# An antibody Fv against Vibrio PrtN

The target is the pyocin activator protein PrtN from Vibrio, or possibly one domain of it.

Target sequence: MRQIKSSLTFQLLLEQHNGQVLVPLSVICQDYLGVCYRVARRHYLEGKLRVPVIAMGHGQKAPLMVHIEDLAMYVDGERR

Starting Fv: VH: QVQLVQSGAEVKKPGSSVKVSCKASGGDVYNYAIHWVRQAPGQGLEYLGYIQPLYDYTNYNEKFKGRVTITADKSTSTAYMELSSLRSEDTAVYYCARLGSDDPGQSKDYWGQGTMVTVSS VL: DVVMTQSPLSLPVTLGQPASISCRSSQSFESGNGNSYFYWFQQRPGQSPRRLIYKISNRVSGVPDRFSGSGSGTDFTLKISRVEAEDVGVYYCMQKLQSPRTFGQGTKLEIK

Co-folded model of the target and the binder:
């Protein structure tokens, strides 16, 4: 199993996001999850979302973030 | 408040090297890449590359691969750009930057003040 | 490398009037959002550059709503609905579709 930082998917995602390792769910949901943010947020709240999400804070308006390593693993897992 | 402070202006001879520093302060500086861009006098912007300090991951513009080295010291929150085999056409202001995300909440950029590097004989 | 070609290179504008800057890419971008890694930067006189617009049409936080971006395929436009004195500077388009990132030549906006 290759290390995540050597993954082509990880490298492309890192480049796309200007080297940020935490990326808003709102930015990636359409391209990688196939749903708009409203649906992605609903899936998160219902425990249905298949990529890990980090709420940055406590409250209903906490920003929802995805770690680029987790996104890369999700994308690579979907390819098999 | 995030702030990027660069080292001072330098005058160099052709064939030598220059190393420009970029010290970051404020906010969470380890989670962000430091990008480097240059601007020759009276000219446009040219992208050099970046480093992501958490992974020691670098990505360079192929035009400069072999001459440019970007490093970071996480203990001092400082990134460095070194350009070797200097030529007169390398005369430029060199900027470091933390670029914002493609998201309304984190879209703001932070730029260093620029470092003038003059290459003359 | 992807070549970004701006027009005009010099743009004198009367205060309060609209301004429009074009940028053409040598490579086509996909239609829509998501994969449209096209950006506008502003550099005021004596200052560092800053991003103005991300992903074709989205204003960076703090950018006035008189700025708008549009375009698809190879053709993109930055518009300023009513130019103000603080808008003086050089505007660059940039692509992040293919490595390396490349900028247009710049459009110098001046008040006439």
């Amino acid at each position: 199993m290759r290390q995540i930082k050597s993954s082509l998917t990880f490298q492309l995602l890192l480049e796309q996001h200007n080297g940020q390792v935490l990326v808003p769910l709102s930015v990636i949901c359409q391209d990688y999850l196939g749903v708009c943010y409203r649906v992605a947020r609903r899936h998160y709240l219902e425990g249905k979302l298949r990529v890990p999400v980090i709420a940055m804070g406590h409250g209903q308006k906490a920003p929802l973030m995805v770690h680029i390593e987790d996104l890369a693993m999700y994308v690579d897992g979907e390819r098999r | 408040q995030v702030q990027l402070v660069q080292s001072g202006a330098e005058v160099k001879k052709p064939g030598s090297s220059v190393k420009v520093s970029c010290k970051a302060s404020g906010g969470d500086v380890y989670n962000y890449a430091i990008h480097w861009v240059r601007q020759a006098p009276g000219q446009g912007l040219e992208y050099l590359g970046y480093i992501q300090p958490l992974y020691d991951y670098t990505n360079y513009n192929e035009k400069f691969k072999g001459r440019v080295t970007i490093t970071a010291d996480k203990s001092t929150s400082t990134a460095y750009m070194e350009l070797s085999s200097l030529r007169s056409e390398d005369t430029a202001v060199y900027y470091c930057a933390r670029l914002g995300s493609d998201d309304p909440g984190q879209s703001k950029d932070y730029w260093g003040q620029g470092t003038m590097v003059t290459v003359s004989s | 490398d992807v070549v970004m070609t701006q027009s005009p290179l010099s743009l004198p504008v009367t205060l309060g009037q609209p301004a429009s800057i074009s940028c053409r890419s040598s490579q086509s971008f996909e239609s829509g959002n998501g994969n449209s890694y096209f950006y506008w930067f502003q550099q005021r006189p004596g200052q560092s550059p800053r991003r103005l617009i991300y992903k074709i049409s989205n204003r960076v936080s703090g950018v006035p709503d008189r700025f708008s971006g549009s375009g698809s395929g190879t053709d993109f436009t930055l518009k300023i609905s009513r130019v103000e004195a603080e808008d003086v500077g050089v505007y660059y388009c940039m692509q992040k579709l293919q490595s390396p990132r490349t900028f247009g030549q710049g459009t110098k906006l001046e008040i006439k």

The site centres on the target's N18–V21 loop, flanked by helical residues such as F10, E15, Q16 and E69. Numbering runs sequentially along each chain, without an antibody scheme. All structures and binding changes here are computed, not measured.

## 1. Light-chain K96->N

Q: Would one expect the light-chain K96->N mutant to bind less well than the starting design?

A: Yes, weaker binding is expected. This CDR-L3 lysine lies against target Q16 and hydrogen-bonds to its backbone and to target N18. The mutant cannot be placed reliably, but asparagine is probably too short to bridge both.

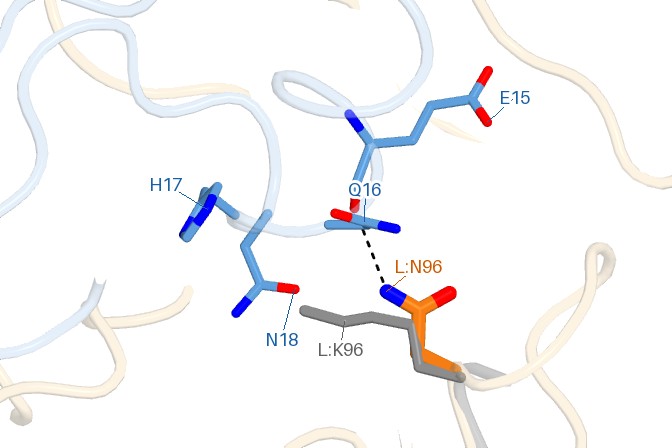
Light-chain K96->N, old side chain gray and new orange, with target E15, Q16, H17 and N18 in blue. The close-ups each come from a single predicted structure, whose polar contacts are dashed; the text counts only contacts that most of the models share.

## 2. Heavy-chain Y55->D

Q: True or false: heavy-chain Y55->D is predicted to cost some binding.

A: True, a loss is predicted. The CDR-H2 tyrosine rests against target K5, F10 and E69, hydrogen-bonding to the last. No dependable complex emerges with aspartate, which lacks the ring and may repel that glutamate.

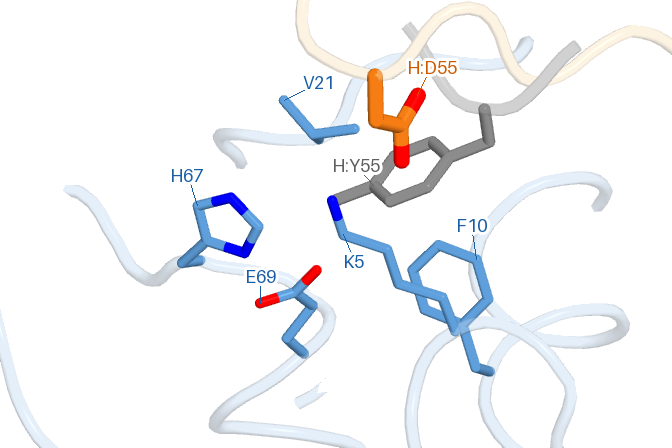
Heavy-chain Y55->D with target K5, F10 and E69.

## 3. Light-chain R101->D

Q: Does light-chain R101->D improve complementarity at the interface?

A: No, predicted binding worsens. The CDR-L3 arginine forms a salt bridge with target E15 and hydrogen-bonds to its backbone and to target N18. The mutant's placement is uncertain, but reversing the charge plausibly turns attraction into repulsion.

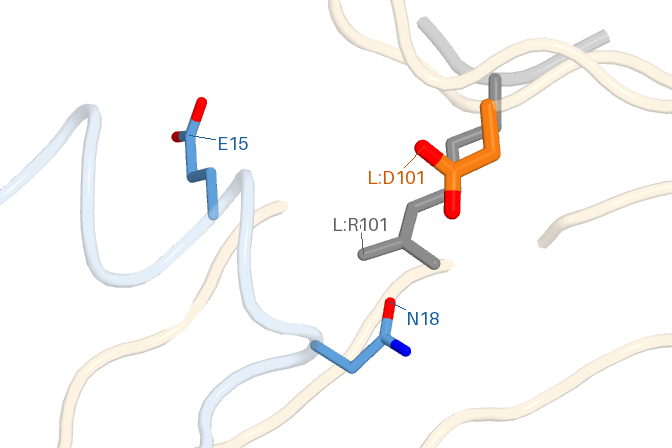
Light-chain R101->D with target E15 and N18.

## 4. Heavy-chain A33->T

Q: At best estimate, does heavy-chain A33->T strengthen, weaken or preserve binding?

A: It weakens binding, by this estimate. The CDR-H1 alanine sits against target G19. Branched threonine may crowd the loop, though there is no trustworthy structure to confirm this.

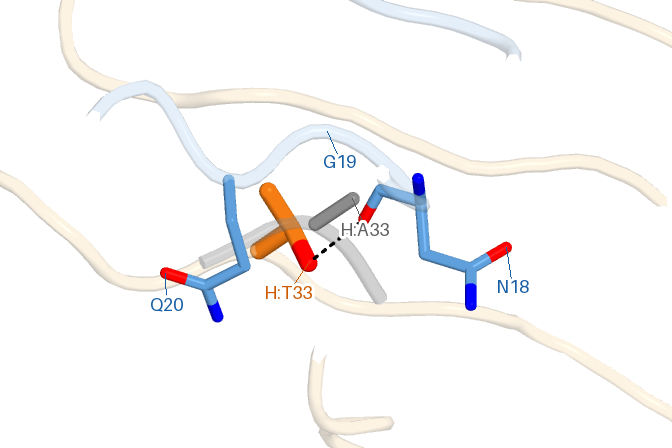
Heavy-chain A33->T with target N18, G19 and Q20.

## 5. Light-chain K55->M

Q: Is the light-chain K55->M mutant predicted to bind less well than the starting design?

A: No, comparable binding is predicted. Neither residue at this CDR-L2 position keeps steady contact with the target. A hydrogen bond appears between heavy-chain N31 and the target L22 backbone, without evident benefit.

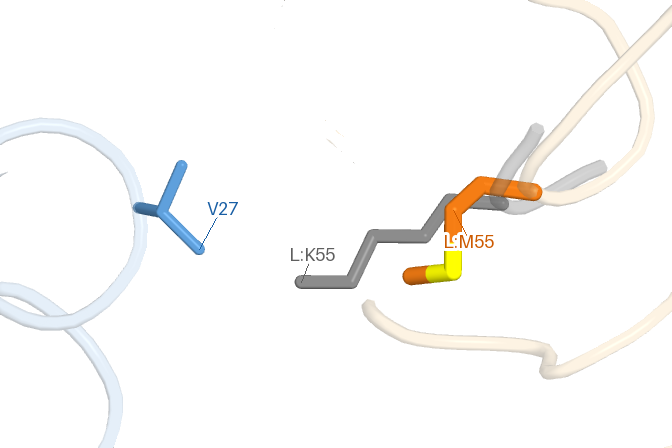
Light-chain K55->M with target V27.

## 6. Light-chain N35->K

Q: True or false: light-chain N35->K is expected to sacrifice some binding.

A: False; modelled binding is retained. The CDR-L1 asparagine has no lasting target contact, whereas lysine forms a salt bridge with target D31. The cost of shedding water may offset that attraction.

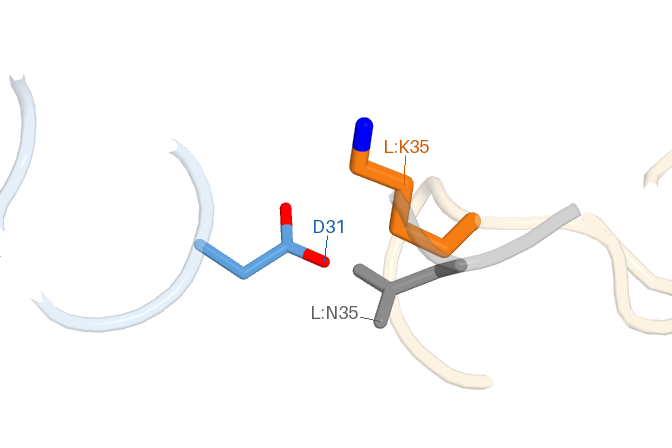
Light-chain N35->K with target D31.

## 7. Light-chain K55->Y

Q: Does light-chain K55->Y improve the fit to the target?

A: No, computed binding is about the same. Tyrosine only grazes target V27, where lysine has no regular partner, suggesting a peripheral position. The starting design remains the current lead.

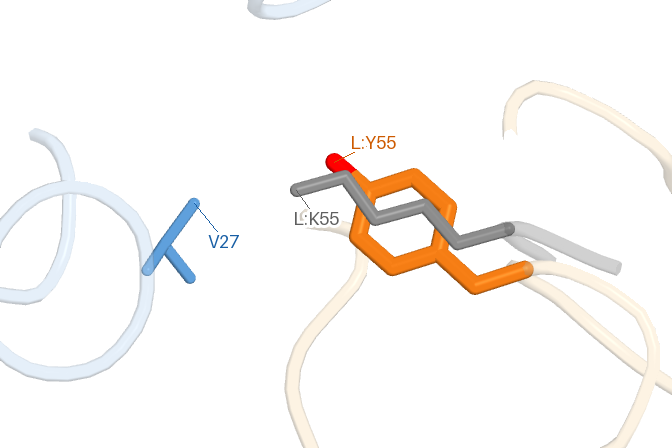
Light-chain K55->Y with target V27.

## 8. Heavy-chain A33->G

Q: Is heavy-chain A33->G likely to strengthen, weaken or preserve binding?

A: It greatly strengthens predicted binding. Alanine's packing against target G19 gives way to a hydrogen bond between the two backbones, probably because removing the methyl lets them approach. Heavy-chain Q52 also settles against target G19, while heavy-chain Y50 loses its hydrogen bond to target E15. This mutant becomes the current lead.

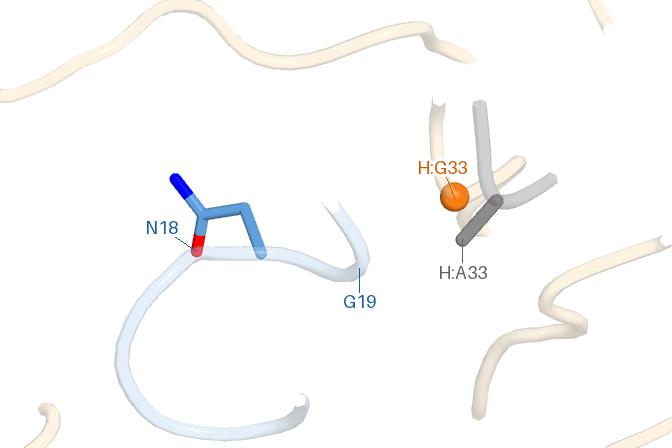
Heavy-chain A33->G with target N18 and G19.

## 9. Heavy-chain Y32->S

Q: Would one expect the heavy-chain Y32->S mutant to bind less well than the current lead?

A: No, similar binding is expected. Both CDR-H1 residues lie against target Q20, so the ring seems dispensable, although heavy-chain N31 loses its packing with target V21. The swap is not kept.

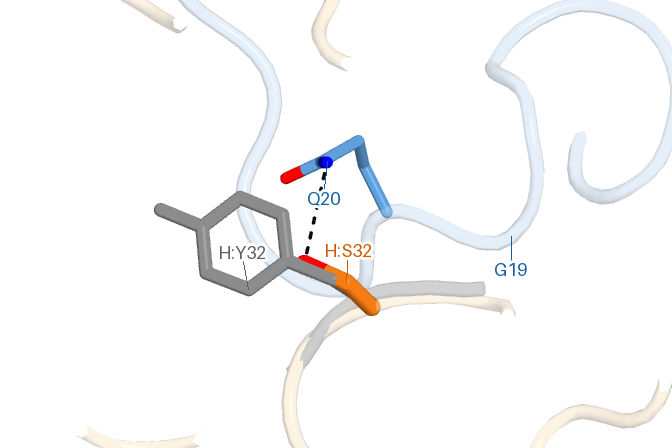
Heavy-chain Y32->S with target G19 and Q20.

## 10. Light-chain R101->G

Q: True or false: light-chain R101->G would reduce modelled binding.

A: True, and the predicted loss is large. In the current lead, arginine hydrogen-bonds to target N18; glycine makes no stable contact. Since no negative charge is introduced, the arginine itself appears important, though added loop flexibility may contribute.

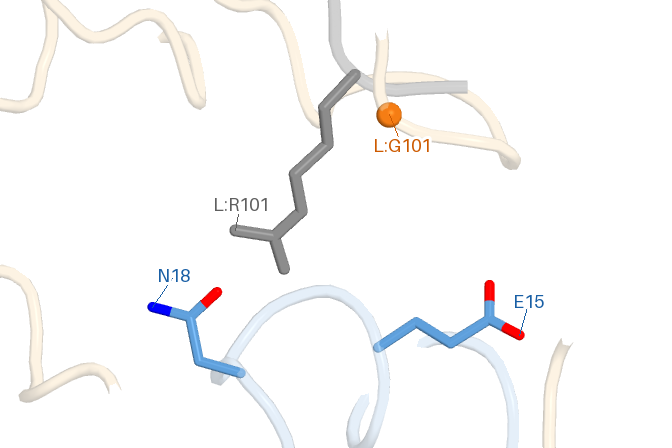
Light-chain R101->G with target E15 and N18.

## 11. Heavy-chain N31->L

Q: Does heavy-chain N31->L make the interface more complementary?

A: Yes, modelled binding improves. Both CDR-H1 residues press against target V21 and share a backbone hydrogen bond with it, but nonpolar leucine probably suits valine better. The heavy-chain L99 backbone also gains a hydrogen bond to target Q20. The swap joins the current lead.

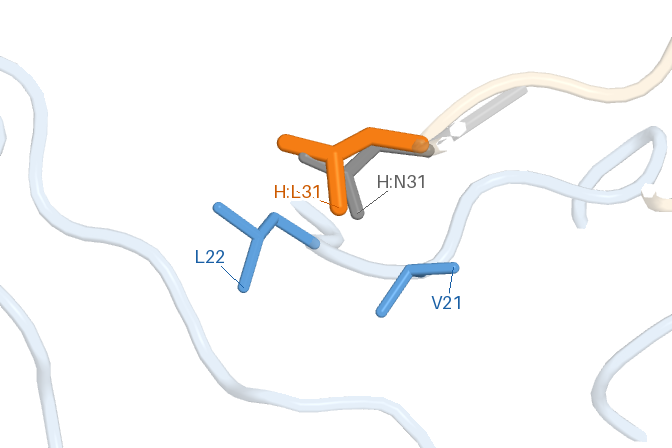
Heavy-chain N31->L with target V21 and L22.

## 12. Heavy-chain Y50->F

Q: Is heavy-chain Y50->F predicted to strengthen, weaken or preserve binding?

A: It strengthens binding, by this prediction. The CDR-H2 ring stays against target E15 and now also meets target G19. Tyrosine's hydroxyl no longer bonds to the target in the current lead, so removing it may avoid burying an unpaired polar group. The swap is carried forward.

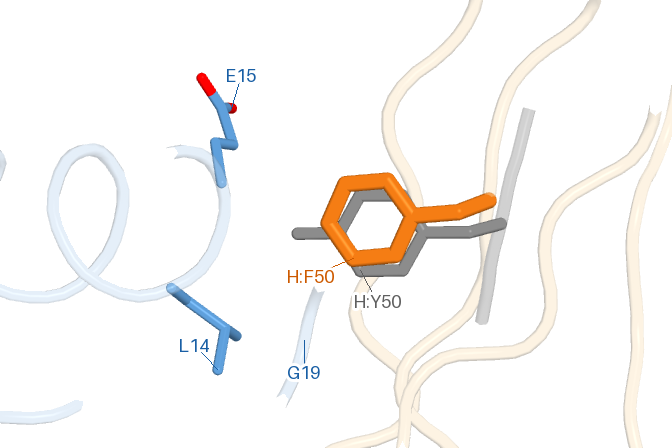
Heavy-chain Y50->F with target L14, E15 and G19.

## 13. Heavy-chain H35->Y

Q: Is the heavy-chain H35->Y mutant expected to bind less well than the current lead?

A: Yes, weaker binding is predicted. The CDR-H1 histidine touches target N18 and hydrogen-bonds to its backbone; tyrosine keeps only the packing. Heavy-chain F50 also loses contact with target G19, suggesting that the larger ring displaces the loop.

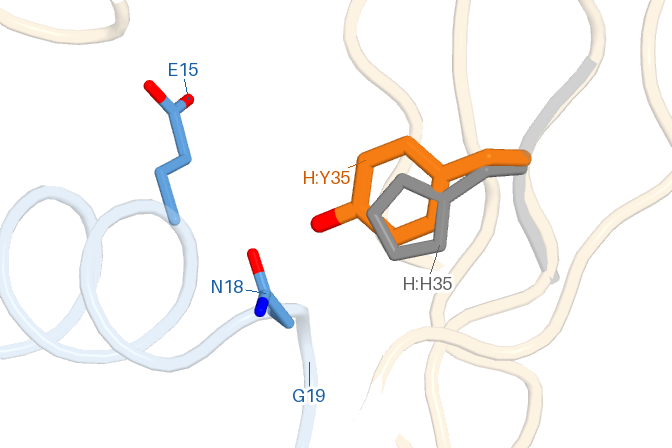
Heavy-chain H35->Y with target E15, N18 and G19.

## 14. Heavy-chain G33->N

Q: True or false: heavy-chain G33->N is expected to cost the antibody some binding.

A: True, predicted binding falls sharply. Glycine's backbone bonds to that of target G19, and asparagine yields no credible bound arrangement. There is probably no room for its side chain.

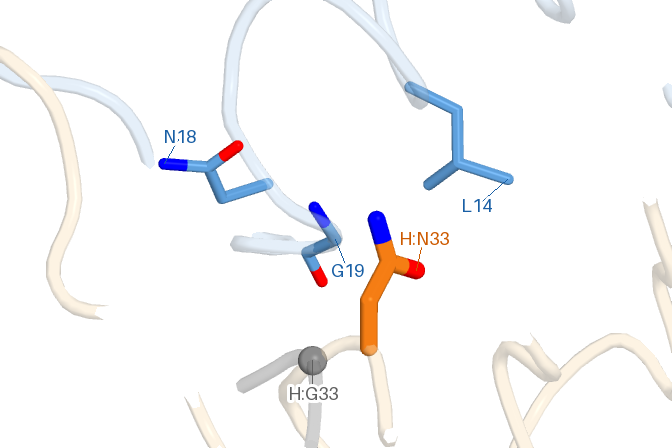
Heavy-chain G33->N with target L14, N18 and G19.

## 15. Heavy-chain G33->A

Q: Does heavy-chain G33->A improve complementarity?

A: No, computed binding worsens. The backbone hydrogen bond to target G19 reverts to simple contact, and heavy-chain Q52 loses its packing there. Even a methyl seems to hold the backbones apart.

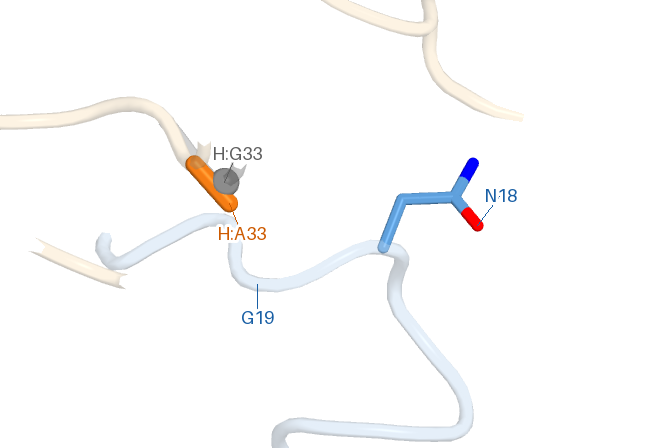
Heavy-chain G33->A with target N18 and G19.

## 16. Heavy-chain Y32->H

Q: Would you estimate that heavy-chain Y32->H strengthens, weakens or preserves binding?

A: It preserves binding, by this estimate. Tyrosine rests on target Q20, while histidine only brushes target G19 and Q20. As with serine, the position appears tolerant. The current lead keeps tyrosine.

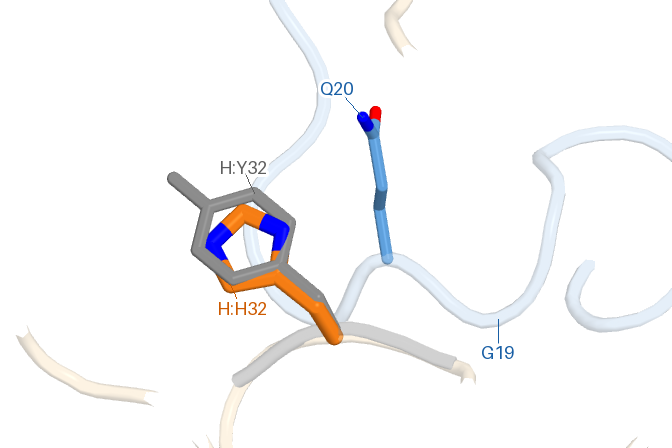
Heavy-chain Y32->H with target G19 and Q20.

## 17. Heavy-chain L99->Y

Q: Would one expect the heavy-chain L99->Y mutant to bind less well than the current lead?

A: No, comparable binding is expected. Either CDR-H3 residue lies against target N18 and hydrogen-bonds through its backbone to target Q20, which may explain the tolerance. Heavy-chain G100 loses its backbone hydrogen bond to target N18 at no apparent net cost. The swap is not kept.

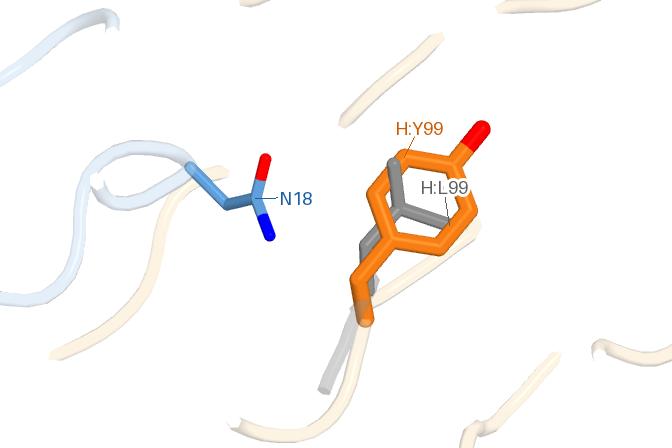
Heavy-chain L99->Y with target N18.

## What this target wants

The best design carries heavy-chain N31->L + A33->G + Y50->F and is predicted to bind far better than the start, with a confidently modelled interface.

Final Fv: VH: QVQLVQSGAEVKKPGSSVKVSCKASGGDVYLYGIHWVRQAPGQGLEYLGFIQPLYDYTNYNEKFKGRVTITADKSTSTAYMELSSLRSEDTAVYYCARLGSDDPGQSKDYWGQGTMVTVSS VL: DVVMTQSPLSLPVTLGQPASISCRSSQSFESGNGNSYFYWFQQRPGQSPRRLIYKISNRVSGVPDRFSGSGSGTDFTLKISRVEAEDVGVYYCMQKLQSPRTFGQGTKLEIK

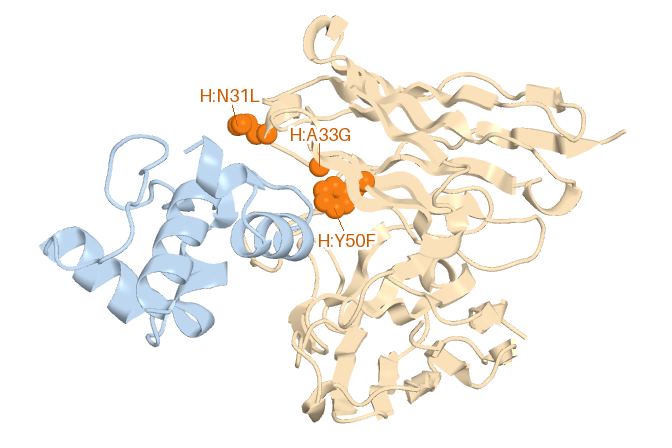
The final complex, with the target pale blue, the binder pale orange and side chains that differ from the start as orange spheres.

The predictions favor a close approach to the target's N18–V21 loop. On the heavy chain, that means glycine at 33 to meet the target G19 backbone, nonpolar leucine at 31 against target V21, phenylalanine at 50 beside target E15 and G19, and histidine at 35 to bond with target N18. They also favor keeping aromatic heavy-chain Y55 against target K5, F10 and E69, and the long, positively charged light-chain K96 and R101 near target E15, Q16 and N18.

The swaps tried at heavy-chain 32 and 99 and light-chain 35 and 55 make little predicted difference, even when one adds a salt bridge. The predictions argue against adding a side chain at heavy-chain 33, enlarging heavy-chain 35, shortening light-chain K96 or R101, and placing acidic residues opposite target E15 or E69.